Client: The target is small ribosomal subunit protein bS6 from a Candidatus Saccharibacteria bacterium: MNKYELAVLYHPDLEVDLDKGEMRVKKIIDDNKGKIVDTDIWGKKKLAYPINKLESAVYVFYTVELNPTVLAKIEATLNITDEVIRYLIVKIDEKEQAKIKELKETAEKKKAQQVTENTQAQEETEE

The starting nanobody, numbered sequentially, is: QVQLVESGGGSVQAGGSLRLSCVASGDTSSINVYGWFRQAPGKEREGVAALLIRLGGAYYADSVKGRFTVSLDNAKNTVYLQMNSLKPEDTALYYCAASKGLRAFFLDTETFAYWGQGTQVTVSA

Consultant: Every structure and change in binding here is predicted, not measured.

Client: With F to Y at position 112 of the binder, is predicted binding tighter or looser?

Consultant: Neither; it is predicted to bind about as well, so the starting design remains the current lead. Both rings, in CDR3, only graze target I100 and L103, and the added hydroxyl finds no partner.

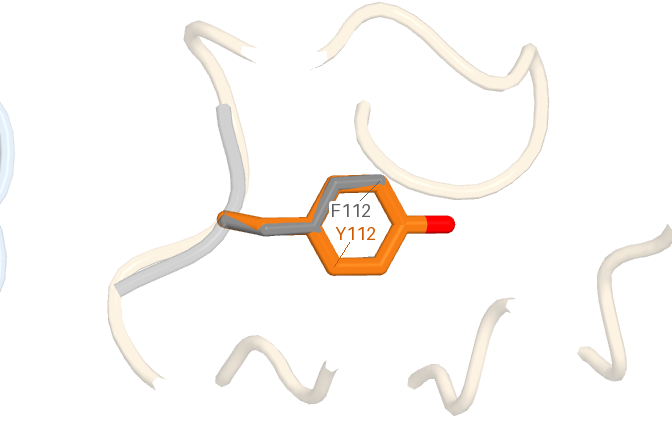
F to Y at position 112, with the old side chain gray and the new one orange; target residues, otherwise blue, are too distant to be drawn. Each close-up shows one of several predicted models, with close polar atoms joined by dashes; the description keeps to bonds found in a majority of the models.

Client: Is N to K at position 32 harmful or helpful to the complex?

Consultant: Very harmful, by prediction, and the swap is dropped. In CDR1, N32 brushes target L88 and V90, while lysine presses against V90. A charge beside these hydrophobic side chains may be costly, since it sheds water without gaining a partner.

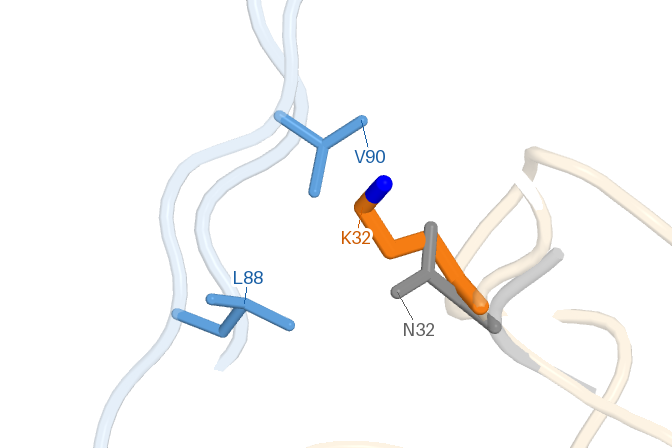
N to K at position 32, beside target L88 and V90.

Client: Does F to R at position 106 leave binding increased, decreased or unchanged?

Consultant: Predicted binding is increased, and this becomes the current lead. F106, in CDR3, lies against target D40, W42 and F61. Arginine still rests on both aromatic rings and adds a salt bridge to D40, so it plausibly suits this partly acidic patch better. Elsewhere, binder F105 gains contact with target W42, while CDR2 loses contact with target Y87 and a backbone hydrogen bond to A48.

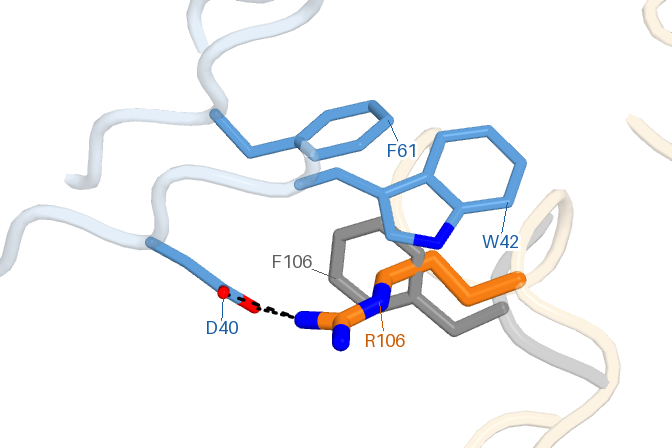
F to R at position 106, with target D40, W42 and F61.

Client: Would A to D at position 113 be preferred over the current lead?

Consultant: No, the current lead is predicted to bind far better. The small CDR3 alanine nestles against E96, K99 and I100 on a target helix; aspartate keeps only I100. Binder K100 also trades its salt bridge with target D93 for one with E96. An acid probably fits poorly between acidic E96 and hydrophobic I100.

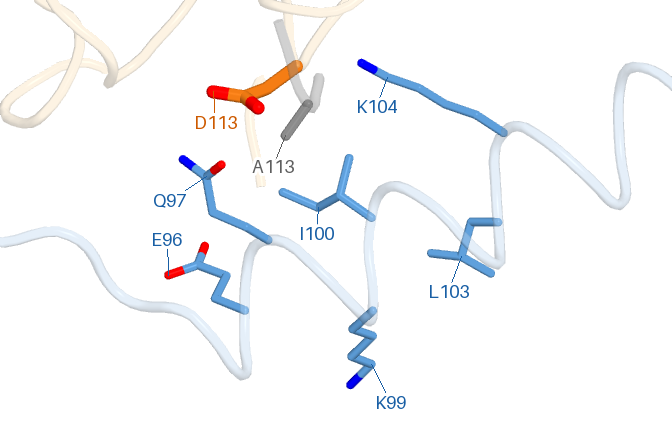
A to D at position 113, with target E96, Q97, K99, I100, L103 and K104.

Client: Does L to R at position 102 damage the interface?

Consultant: Yes, predicted binding suffers badly, and the swap is dropped. L102, in CDR3, sits among E5, A7, F61, L88 and V90 on the target's strands, and its backbone hydrogen bonds to E5. With arginine, the model cannot place the binder reliably. A long, charged side chain presumably does not fit this largely hydrophobic pocket.

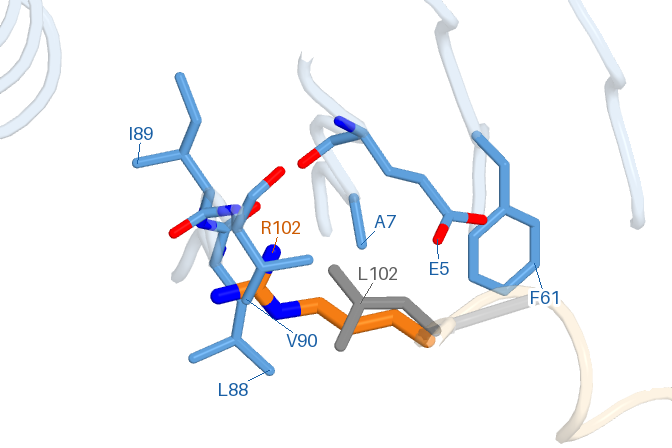
L to R at position 102, laid onto the earlier design's pose, with target E5, A7, F61, L88, I89 and V90.

Client: Does G to A at position 56 tighten or loosen binding?

Consultant: Neither; predicted binding is about level, and the current lead stays. In CDR2, glycine only skims target A48 and Y49. Alanine settles against target L47, Y49 and I51, with backbone hydrogen bonds to target A48 and Y59. However, binder R54 and L102 lose contact with target L88, and binder R103 loses its salt bridge to E5, so gains and losses may cancel.

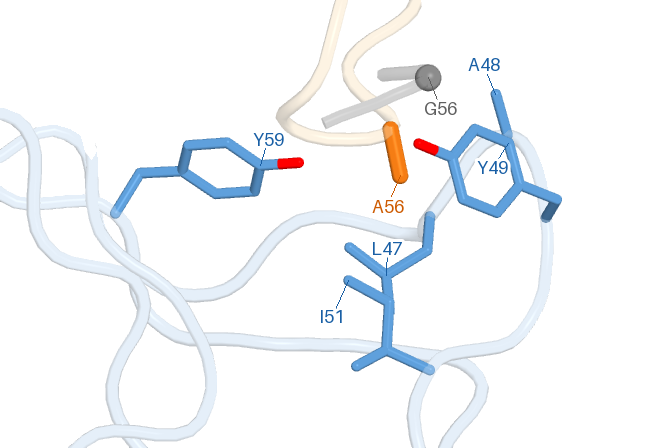
G to A at position 56, with the old binder laid onto the new pose and target L47, A48, Y49, I51 and Y59 drawn.

Client: Is L to A at position 102 helpful or harmful?

Consultant: Harmful, the prediction says, so leucine stays. Alanine keeps the backbone bond to target E5 and touches F61, but no longer reaches A7, L88 or V90. It likely leaves the pocket underfilled.

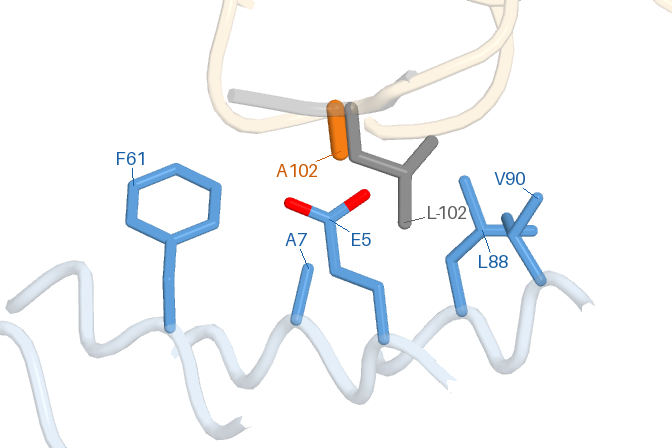
L to A at position 102, with target E5, A7, F61, L88 and V90.

Client: How would you classify the effect of L to Q at position 102?

Consultant: As a predicted decrease in binding, so it is not kept. Glutamine reaches the same target residues as leucine and adds hydrogen bonds to E5 and the backbone of L88, though binder R103 loses its salt bridge to E5. Those bonds apparently do not repay the cost of burying a polar amide. The pocket seems to favor hydrophobic character as well as size.

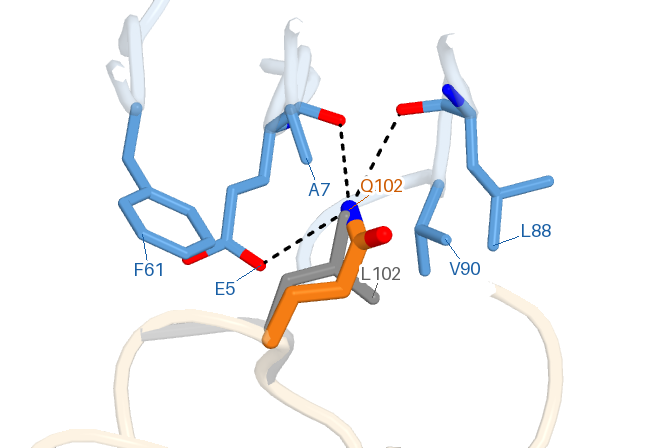
L to Q at position 102, with target E5, A7, F61, L88 and V90.

Client: Is Y to R at position 114 preferable for engaging the target?

Consultant: No, the current lead is expected to bind better. Y114, at the end of CDR3, leans on target K99. Arginine gives that up for a salt bridge to E96. An exposed salt bridge is often worth little, and here it may not replace a ring lying along a lysine.

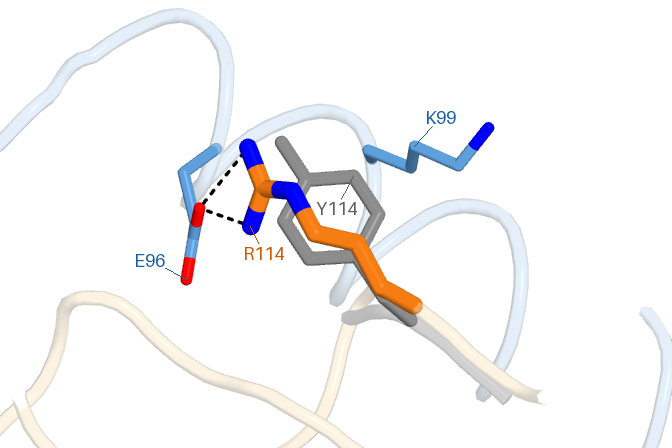
Y to R at position 114, with target E96 and K99.

Client: Does R to T at position 103 hurt the interface?

Consultant: Yes, the predicted loss is large, and arginine stays. In CDR3, binder R103 forms salt bridges with target E5 and D38, hydrogen bonds to T63 and the binder-facing E5, and lies against F61. Threonine only grazes E5. It probably lacks both the reach and the charge for this acidic patch.

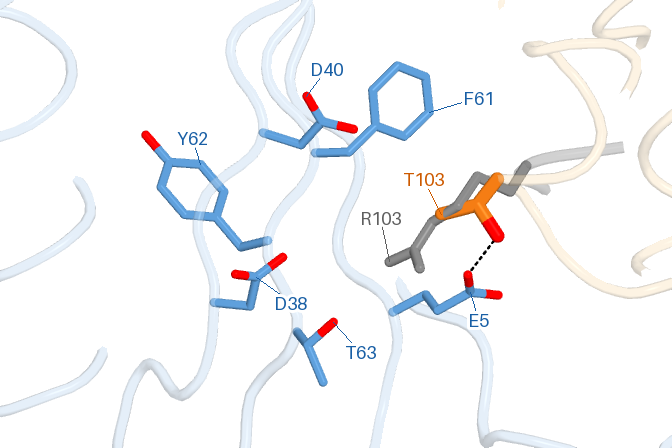
R to T at position 103, with target E5, D38, D40, F61, Y62 and T63.

Client: With L to D at position 102, is binding tighter or looser?

Consultant: Far looser, as modelled, so the current lead stands. In place of leucine's snug fit, no dependable binding arrangement emerges. Aspartate would bring a negative charge into the hydrophobic pocket, right beside target E5, which likely compounds the cost.

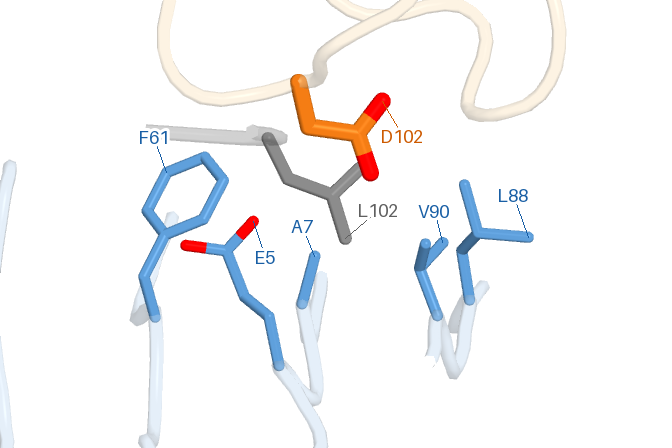
L to D at position 102, with target E5, A7, F61, L88 and V90.

Client: Does Y to G at position 59 harm or help the complex?

Consultant: It is predicted to harm it, and is dropped. The binder's Y59, in CDR2, rests on target W42, whereas glycine makes no lasting contact. Backbone bonds to target A48 and E96 appear elsewhere, but seemingly cannot make up for the lost aromatic contact.

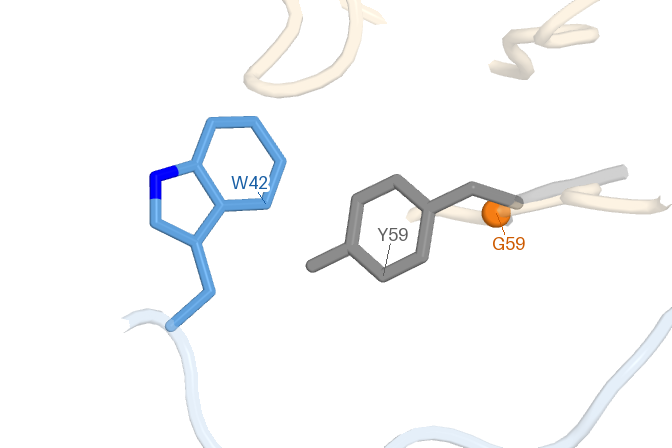
Y to G at binder position 59, with target W42.

Client: Is binding increased, decreased or unchanged by G to H at position 101?

Consultant: Decreased, by prediction, so glycine stays. In CDR3, it passes lightly by target E5 and E96. Histidine presses on target E96 and I100, but the binder shifts, and its K100 loses the salt bridge to D93 and a backbone bond to E96. There may be too little room for a ring here.

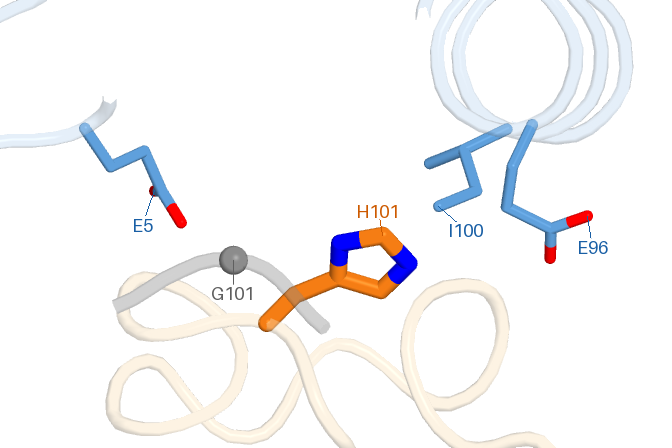
G to H at position 101, with target E5, E96 and I100.

Client: Would a design combining G to A at position 56, R to H at position 106 and F to Y at position 112 be preferred?

Consultant: Yes, it is predicted to bind better, and all three swaps carry into the current lead. Binder A56 again fits against target L47, Y49 and I51, with backbone bonds to target A48 and Y59. Binder H106 replaces the salt bridge to D40 with a hydrogen bond and keeps contact with W42 and F61. Binder Y112 still just grazes the target helix. Elsewhere, binder L52 and L55 gain contacts, while R103 loses its salt bridge to E5.

The swaps at 56 and 112 are each about neutral alone, and histidine never appears alone, so no single swap can take the credit.

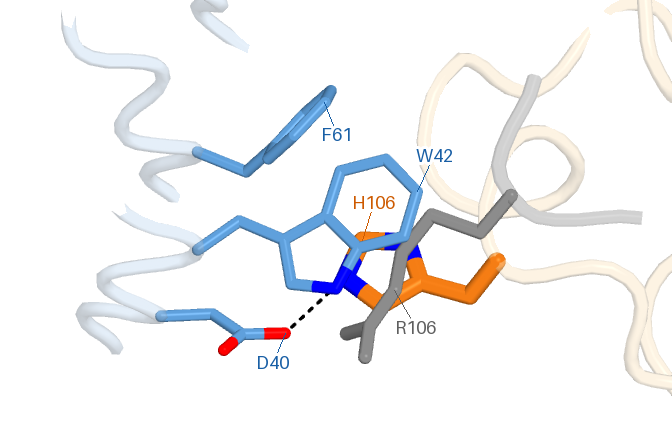
R to H at position 106, with target D40, W42 and F61.

Client: Does T to N at position 111 damage the interface?

Consultant: Yes, predicted binding suffers, so threonine stays. Either residue at this CDR3 position only brushes target I100, and the contacts do not explain the loss.

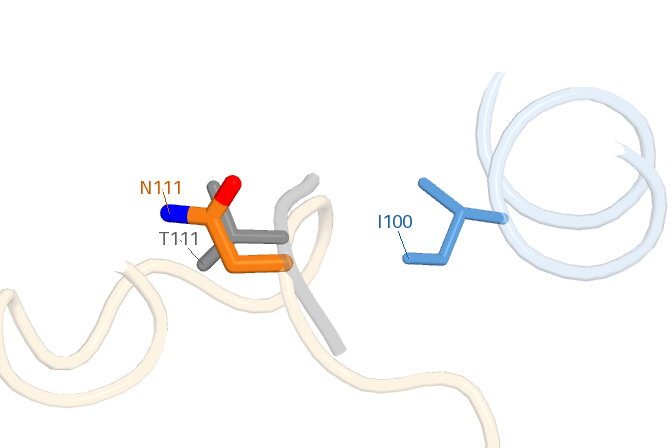
T to N at position 111, with target I100.

Client: Does Y to K at position 114 make binding tighter or looser?

Consultant: Much looser, by prediction, and it is dropped. Tyrosine's contact with target K99 disappears, and lysine finds no stable partner. Binder K100 also loses its hold on target D93 and E96, although binder D108 gains a salt bridge to K104. As with arginine, a positive side chain seems a poor substitute for the ring beside K99.

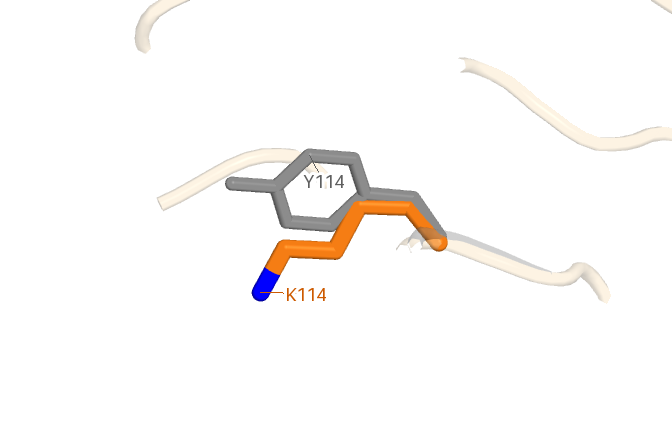
Y to K at position 114, with the old binder laid onto the new pose and no target residue close enough to be drawn.

Client: Is I to P at position 53 harmful or helpful?

Consultant: Helpful, according to the prediction, and it becomes the current lead. Isoleucine, in CDR2, has no consistent contact with the target, while with proline the backbone there hydrogen bonds to target Y49. Proline's ring restricts the backbone, so it may hold the loop in a shape that presents its carbonyl to the target.

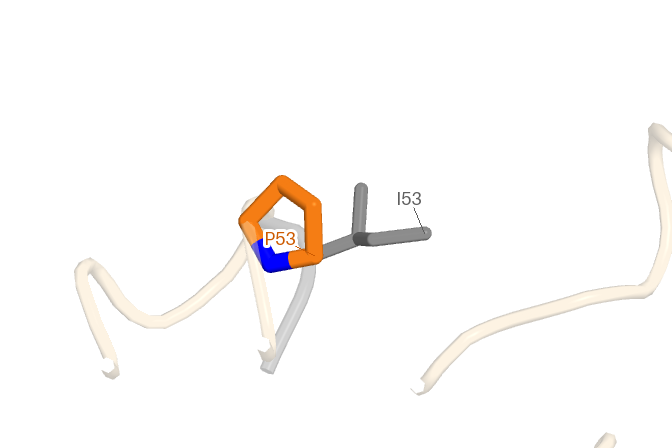
I to P at position 53, with no target residue close enough to be drawn.

Client: Which design is best overall?

Consultant: That last one, which is predicted to bind far better than the start. It carries I to P at position 53, G to A at position 56, F to H at position 106 and F to Y at position 112.

Its sequence is: QVQLVESGGGSVQAGGSLRLSCVASGDTSSINVYGWFRQAPGKEREGVAALLPRLAGAYYADSVKGRFTVSLDNAKNTVYLQMNSLKPEDTALYYCAASKGLRAFHLDTETYAYWGQGTQVTVSA

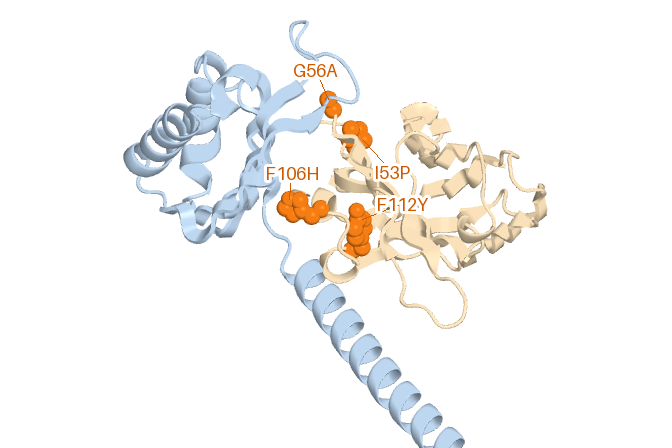
The whole final complex, with the target pale blue, the binder pale orange and the side chains that differ from the start as orange spheres.

Client: What does this target want from a binder?

Consultant: The predictions favor a CDR3 anchored on the target's strands. Binder position 102 wants a hydrophobic side chain like leucine to fill the pocket of target A7, F61, L88 and V90. Position 103 wants arginine's reach and charge near target E5 and D38. Position 106 suits arginine or, in the combined design, histidine: both can rest on target W42 and F61 while bonding to D40.

Toward the target helix, they favor small residues at binder positions 101 and 113, threonine at 111 and tyrosine at 114, with binder K100 paired to target D93. In CDR2, they favor tyrosine at 59 against target W42 and proline at 53, alongside alanine at 56 against the target loop from L47 to I51.

They disfavor shrinking binder positions 59, 102 or 103, a polar or charged residue at 102, bulk at 101, an acid at 113, lysine at 32 and a positive charge at 114. A new hydrogen bond or salt bridge is no guarantee of a predicted gain when it displaces a contact that already fits.